# Antibody variants against a YafQ family toxin

The target is a type II toxin-antitoxin system YafQ family toxin.

Target sequence: MTYTVHTTSKFERDIKRCKKRHLDINLLLETVEILKNTGSLPSQYHPHKLSGKYAGLWECHIQGDWLLIWSQDDTELILLFTDIGTHSDLF

Starting antibody Fv, with heavy (HC) and light (LC) chains each numbered sequentially: VH: QVQLVQSGAEVKKPGASVKVSCKGSGYTLTYNSLHWVRQAPGQRLEWIGEIDTLFLEAKYNQKFKGRVTLTVDISASTAYMELSSLRSEDTAVYYCARDDEGIPMDIWGQGTLVTVSS VL: DVVMTQSPLSLPVTPGEPASISCRSSQSLNGLFSGSALNWYLQKPGQSPQLLIYGASNRFSGVPDRFSGSGSGTDFTLKISRVEAEDVGVYYCMQYDELPPTFGQGTKVEIK

Computed backbone of the complex, before any changes:
Amino acid sequence: MTYTVHTTSKFERDIKRCKKRHLDINLLLETVEILKNTGSLPSQYHPHKLSGKYAGLWECHIQGDWLLIWSQDDTELILLFTDIGTHSDLF
Amino acid sequence: QVQLVQSGAEVKKPGASVKVSCKGSGYTLTYNSLHWVRQAPGQRLEWIGEIDTLFLEAKYNQKFKGRVTLTVDISASTAYMELSSLRSEDTAVYYCARDDEGIPMDIWGQGTLVTVSS
Amino acid sequence: DVVMTQSPLSLPVTPGEPASISCRSSQSLNGLFSGSALNWYLQKPGQSPQLLIYGASNRFSGVPDRFSGSGSGTDFTLKISRVEAEDVGVYYCMQYDELPPTFGQGTKVEIK
């Protein structure tokens, strides 16, 4: 199954910030490709659902403190990426 | 059916403040950004700012920094834009617009005319 | 700020004929996952803007297929294959690659 990937304008701007901080964008591309093709991530990414006011969103660790946040619709096969950055950038 | 319905027209004097509301229906506000844009008579559209409805963080056009405040009441599905220290140059139609599924400013409110005159 | 420049600023058209509007940005609008961060809007007389094209080339839901967008980088085009009377109004391009999002001057399309 293959998901359709959407991104928010905030997410695209976040990527520019991550590039300026010399984070390896190839790790992001790899993570997105896995999600696009399978809808899930290997356990080393520590994927999990967020709760509370963030309910309905997923989070994973791309590398170290680097976090990726998205929403996922398994019925329509849609991934919407909303945020990327370190824990302190996002929270 | 997705709609953004804004509060009615306002007439204000220079130095006053105005607060425009934007009520959404037919969608969930929890992870969309909401934008505010204005259009003075005969002028191009001008972005005022956006508020992230998940983290409740606002970002403002530098031109308006210090005079504009964006807020959201999630339970009422309503966003607000307050513009203070009004000048005649602030006379414009003010719009709210949302992001949805990676499409920025896809649905716009009907607009709110704010007239600033002495 | 990213400067958006439209041409022409006024476009009188005959119904049934094609129309083309150009938009140029002062810097590249290319995104990593999305196409170019460029939307096209139509503001009909007395109405709020309505989205026609997002990401430079994607037609928004409910928009007639006579509207199409193309371009990348700094040069973008909106085409109307056969202009109808309902297409009159002011067309705007908008970049959302960098804050603040900025709009072109507008292109007024009217029936001649």

All structures and binding changes described here are computed predictions, not experimental observations.

## The HC CDR2 loop

Trial 1. With HC F55R, predicted affinity for the target rises. HC Phe55 rests against target Tyr54, Asp83 and Phe91, whereas arginine forms a salt bridge with Asp83. Giving this carboxylate a charged partner probably outweighs both the nearby positive charge of target Lys10 and a lost contact between HC Leu54 and target Leu57. The mutation is kept.

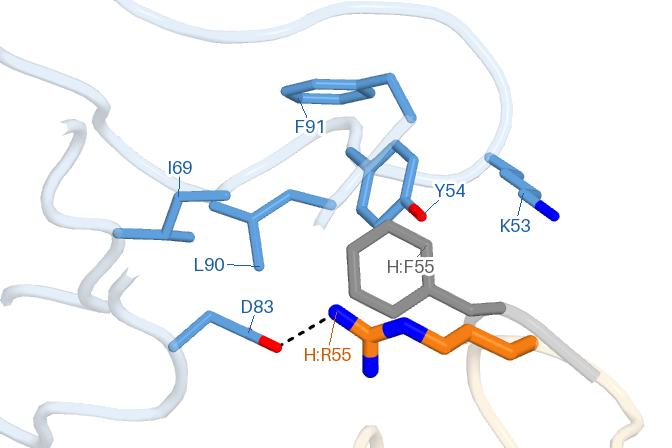
HC F55R, with the old side chain gray, the new one orange, and target residues including Tyr54, Asp83 and Phe91 blue. Only one of the repeated predictions is pictured each time, with dashes for its possible hydrogen bonds; the text goes by what most predictions agree on, which may be fewer bonds.

Trial 2. Introduced into the best design so far, HC L54V produces no net change in predicted binding. Both side chains lie against target Tyr54, so the shorter hydrophobe appears sufficient. New contacts elsewhere, including HC Arg55 against the same tyrosine, bring no evident advantage. HC Leu54 stays.

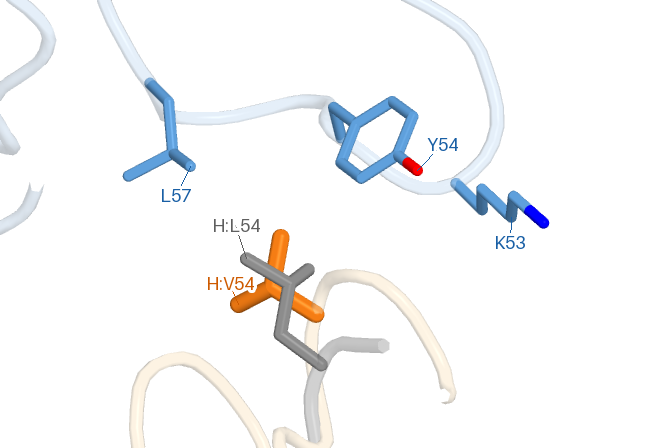
HC L54V beside target Lys53, Tyr54 and Leu57.

## The CDR3 loops and HC CDR1

Trial 3. LC Y96S seems to help binding in the model and is carried forward. Tyrosine leans on target Ser9, while serine only grazes target Ser9 and Arg13. Elsewhere, the backbone of HC Glu101 gains a hydrogen bond to target His6. Removing the bulky ring may let the loops settle more comfortably.

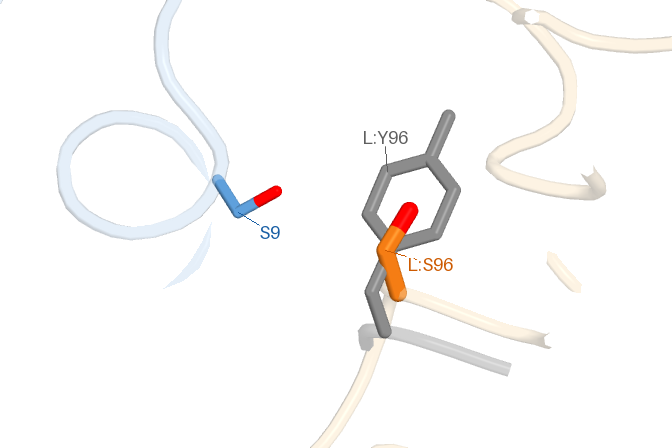
LC Y96S beside target Ser9.

Trial 4. For HC Y31S, the computed verdict on binding is neutral. Tyrosine touches target Leu57, and serine makes no lasting contact with the target. That hydrophobic contact therefore seems to contribute little overall. HC Tyr31 remains.

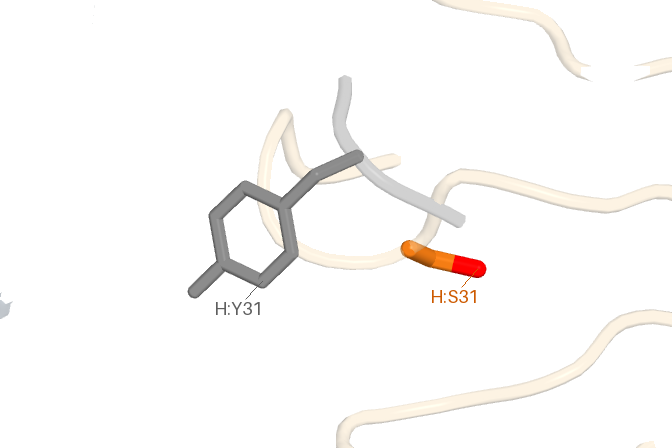
HC Y31S, with the old binder superimposed on the new pose and no target residue near enough to draw.

Trial 5. With HC G102K, modelled affinity rises, and the mutation is adopted. Glycine merely skims target Thr7, Thr8 and Leu80, but lysine lies along target His6 and hydrogen bonds to it. HC Glu101 trades its backbone bond to that histidine for contact with target Leu80, and HC Arg55 gains a hydrogen bond to the backbone of target Leu90. A long side chain plausibly uses surface that glycine leaves uncovered.

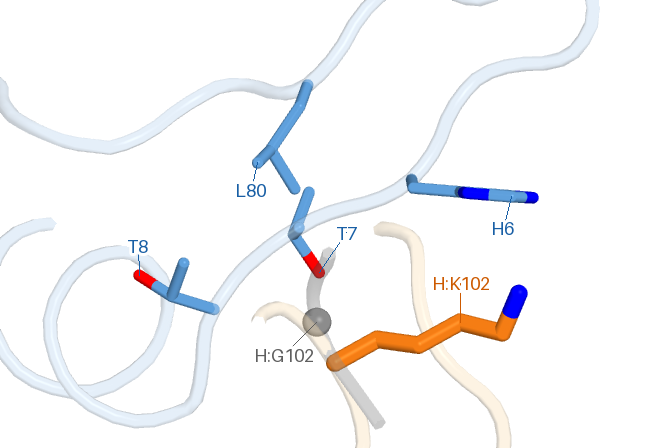
HC G102K among target His6, Thr7, Thr8 and Leu80.

Trial 6. Added to the best design so far, HC K102Y produces a predicted gain in binding and is kept. Tyrosine gives up lysine's hydrogen bond to target His6, but still sits against that ring and also reaches target Leu80. Broad aromatic contact appears to be worth more here than the polar bond.

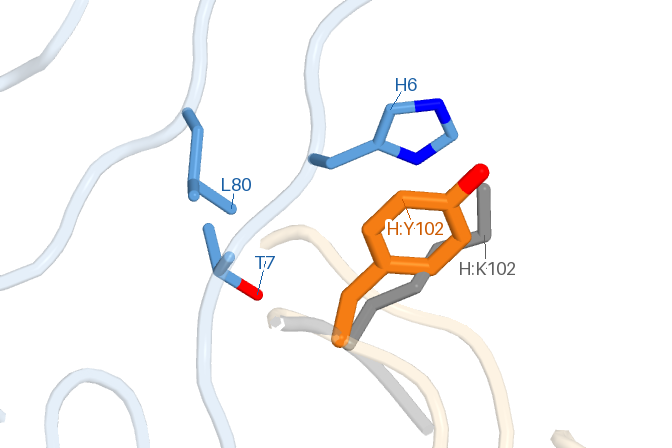
HC K102Y near target His6, Thr7 and Leu80.

Trial 7. LC L99W seems to hurt modelled binding, so leucine stays. Both residues press against target Arg13, and the variant even adds contact between LC Ser34 and target Glu12, plus a backbone hydrogen bond from LC Asp97 to target Lys16. The contacts do not explain the loss.

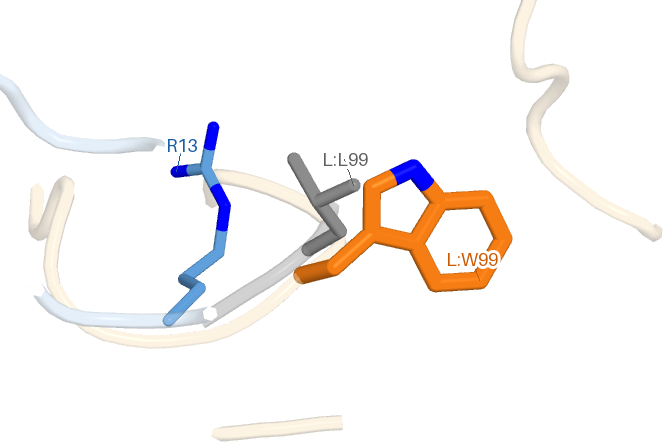
LC L99W beside target Arg13.

Trial 8. For HC Y102A, the binding prediction is unfavorable, and tyrosine is retained. The ring covers target His6 and Leu80, whereas alanine only brushes them and their neighbors. A new contact between HC Leu54 and target Lys53 does not compensate. Together with glycine, alanine suggests that this position needs reach.

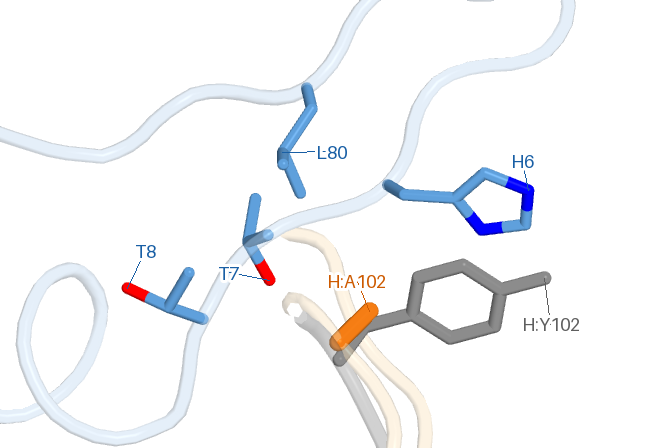
HC Y102A among target His6, Thr7, Thr8 and Leu80.

Trial 9. With LC L99D, predicted affinity falls sharply, and the mutation is dropped. Aspartate keeps leucine's contact with target Arg13 and adds a salt bridge to it, but also lies near target Asp14. Likewise, HC Asp52 gains a salt bridge to target Lys10 while approaching target Asp83, and HC Tyr102 loses target Leu80. Repulsion and the cost of stripping water from a carboxylate may outweigh the new ion pairs. A salt bridge has to be judged with its surroundings.

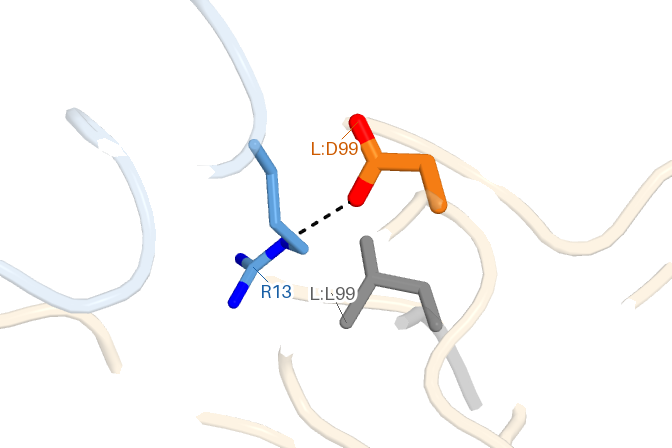
LC L99D beside target Arg13.

Trial 10. Introduced together into the best design so far, HC S33I/Y102K and LC D97Y/P101Y produce a gain in computed binding. HC Ile33 grazes target Lys10, where serine had no stable contact. HC Lys102 keeps tyrosine's contact with target His6 but not Leu80. LC Tyr97 replaces aspartate's salt bridge to target Lys16 with packing and a backbone hydrogen bond, and LC Tyr101 hydrogen bonds to target Arg13, which proline did not engage.

Elsewhere, HC Leu54 gains packing and a backbone hydrogen bond with target Lys53. Against this, HC Lys59 nears the like charge of target Arg13, LC Glu98 loses its salt bridge to target Lys16, and LC Leu32 leaves target Ile25. All four mutations are carried forward, but none can be credited alone. Indeed, tyrosine outranks lysine at HC position 102 in trial 6.

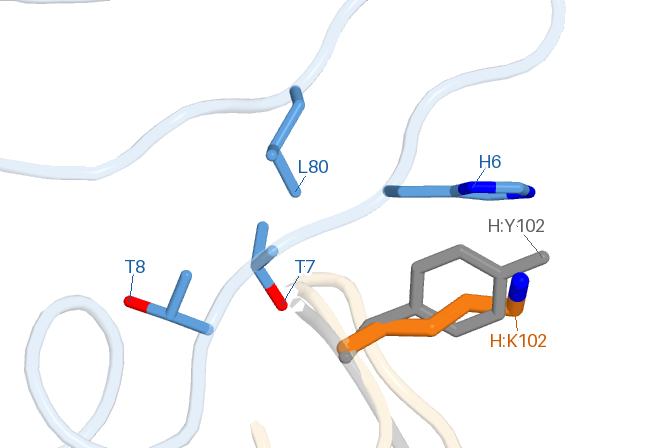
HC Y102K near target His6, Thr7, Thr8 and Leu80.

Trial 11. HC E101Y seems to hurt binding severely in the model and is discarded. Glutamate and tyrosine both contact target Leu80, while the backbone bond from HC Leu54 to target Lys53 disappears. Lost charge or added bulk may matter, but the contacts alone hardly account for so large a drop.

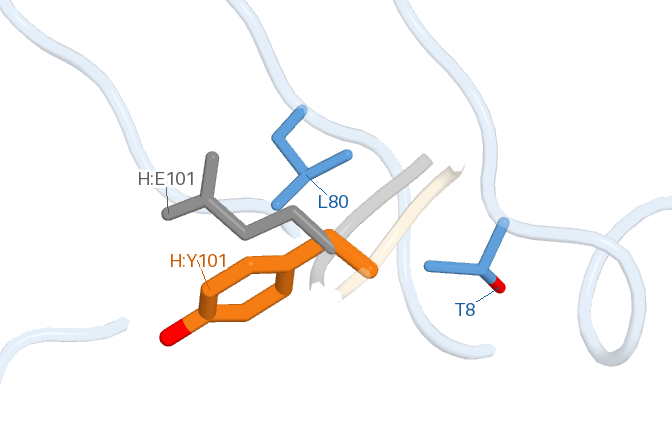
HC E101Y beside target Thr8 and Leu80.

## LC CDR1 and the target helices

Trial 12. For LC G31L, the predicted verdict on binding is neutral. Leucine settles against target Glu12, which glycine scarcely reaches. LC Phe33 also gains contact with that glutamate, and LC Ser34 hydrogen bonds to target Thr7. Extra contacts need not make a better design, and glycine stays.

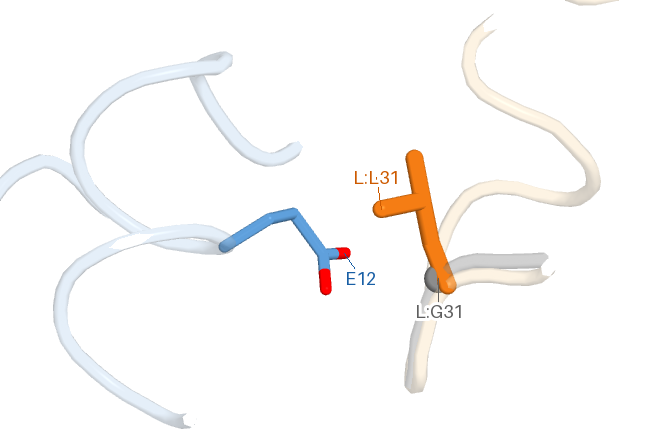
LC G31L beside target Glu12.

Trial 13. With LC F33T, expected affinity falls steeply. Phenylalanine nestles among target Thr7, Phe11, Ile15, Leu28, Leu29 and Val32, with its backbone hydrogen bonded to target Glu12. The threonine variant cannot be placed reliably, so its contacts are unknown. A small polar side chain probably cannot fill this largely hydrophobic pocket, which suggests that LC Phe33 is an anchor. It is retained.

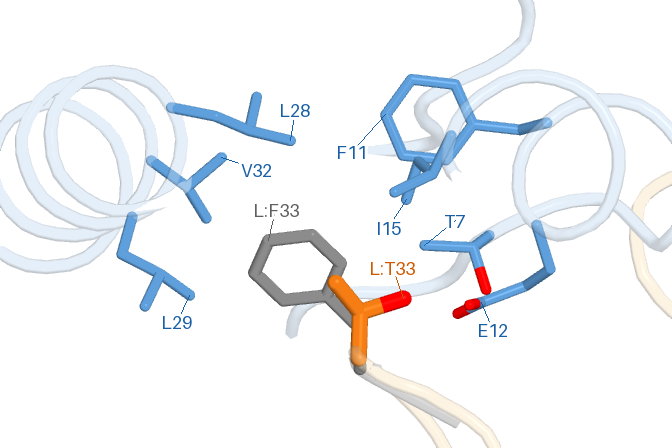
LC F33T, with the variant superimposed on the earlier design's pose, among target residues including Phe11, Ile15, Leu28, Leu29 and Val32.

Trial 14. Placed in the best design so far, LC S34E produces a loss in predicted binding and is not kept. Serine hydrogen bonds to target Glu12 through both backbone and side chain. Glutamate preserves the backbone bond but turns its side chain to bond with target Thr7, while HC Tyr31 gains contacts with target Lys53. A small hydroxyl donor probably suits the target carboxylate better than another acid does.

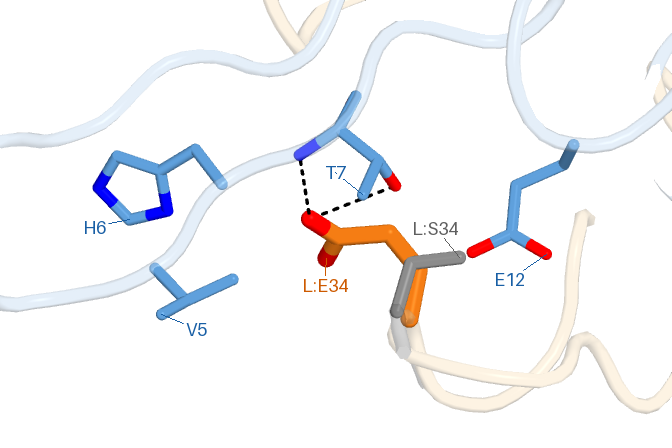
LC S34E near target Val5, His6, Thr7 and Glu12.

## The CDR3 and CDR1 loops of both chains

Trial 15. HC E101Q seems to hurt computed binding greatly, so glutamate remains. Glutamine rests on target Thr8 instead of Leu80, and hydrogen bonds are lost from HC Leu54 to target Lys53 and from HC Arg55 to target Leu90. Because glutamine is about the size of glutamate, bulk cannot explain both this result and trial 11. Both replacements remove a negative charge, which may be what matters, although no salt bridge is evident.

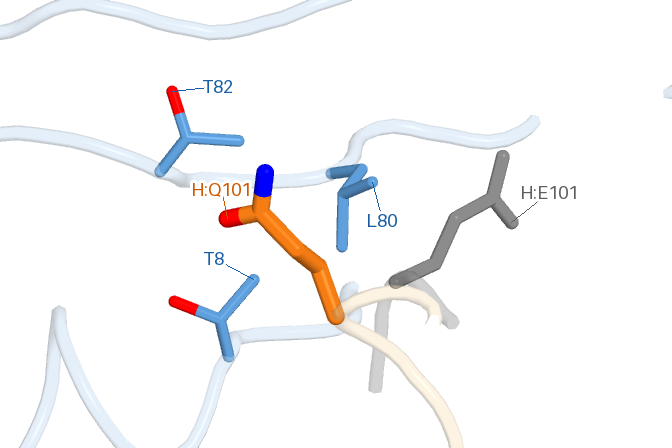
HC E101Q near target Thr8, Leu80 and Thr82.

Trial 16. For HC I33M/E101Y with LC N30V/S96D, the binding prediction is strongly unfavorable. HC Met33 makes fuller contact with target Lys10 than isoleucine does, and HC Tyr101 touches target Leu80 as glutamate did. LC position 30 has no lasting target contact with either residue, while LC Asp96 hydrogen bonds to target Ser9, which serine only grazed. HC E101Y is the likely liability given trial 11, but the other mutations are not tested separately. None is kept.

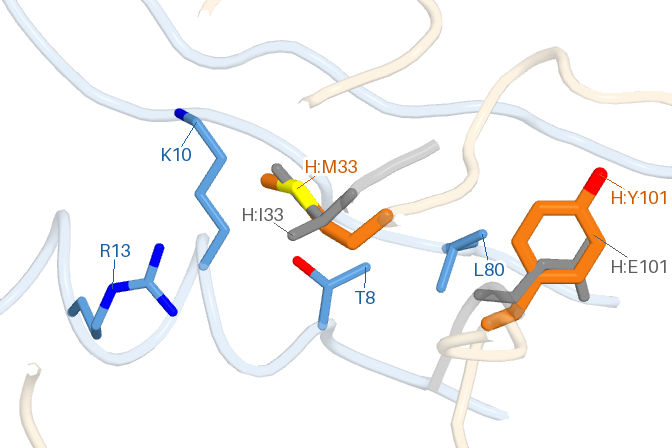
HC I33M/E101Y with target Thr8, Lys10, Arg13 and Leu80.

Trial 17. With LC E98Q, predicted affinity stays about where it was. Glutamate only skims target Arg13 and Lys16, and glutamine skims just the arginine, while LC Leu32 regains target Ile25. The charge forms no salt bridge in this design and appears dispensable. The mutation is not adopted.

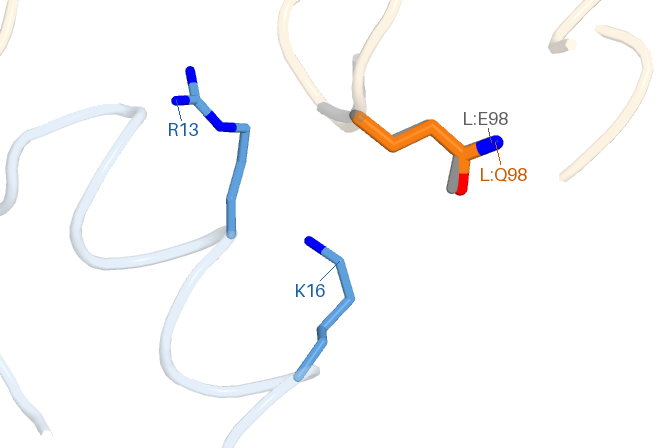
LC E98Q beside target Arg13 and Lys16.

Trial 18. Introduced into the best design so far, LC L32V produces no net change in modelled binding. Valine keeps the backbone hydrogen bond to target Glu12 and the contact with target Ile15, but no longer reaches target Leu29. That extra reach seems to matter little. Leucine stays.

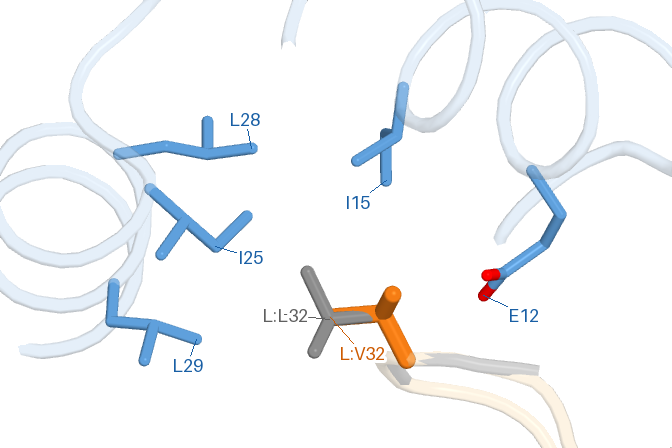
LC L32V among target Glu12, Ile15, Ile25, Leu28 and Leu29.

## The whole interface

The best design overall comes from trial 10 and carries HC S33I/F55R/G102K and LC Y96S/D97Y/P101Y. It is predicted to bind far better than the start, and its interface is modelled with confidence.

Its sequence: VH: QVQLVQSGAEVKKPGASVKVSCKGSGYTLTYNILHWVRQAPGQRLEWIGEIDTLRLEAKYNQKFKGRVTLTVDISASTAYMELSSLRSEDTAVYYCARDDEKIPMDIWGQGTLVTVSS VL: DVVMTQSPLSLPVTPGEPASISCRSSQSLNGLFSGSALNWYLQKPGQSPQLLIYGASNRFSGVPDRFSGSGSGTDFTLKISRVEAEDVGVYYCMQSYELPYTFGQGTKVEIK

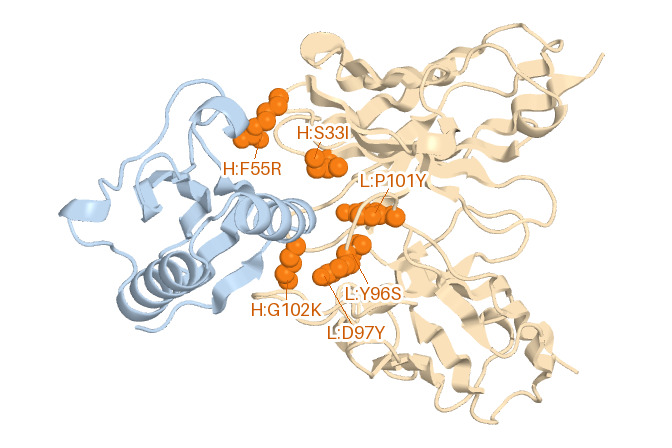
The final complex, with the target pale blue, the binder pale orange, and side chains that differ from the start as orange spheres.

On the light chain, the predictions favor a large hydrophobic ring, LC Phe33, in the pocket formed mainly by the target's helices, with the small hydroxyl of LC Ser34 bonding to target Glu12. They prefer serine to tyrosine at LC position 96, and a medium hydrophobe, LC Leu99, against target Arg13. LC Tyr97 and LC Tyr101, together with HC Ile33, are supported only as part of a combination.

On the heavy chain, they favor a positive HC Arg55 opposite target Asp83, an acidic HC Glu101 beside target Leu80, and a long or aromatic side chain at HC position 102 against target His6, where tyrosine leads lysine in direct comparison.

HC positions 31 and 54 and LC positions 31, 32 and 98 tolerate the replacements tried. The predictions argue against shrinking LC Phe33 or HC position 102, neutralizing HC Glu101, placing an acid at LC position 34 or 99, and enlarging LC Leu99 to tryptophan.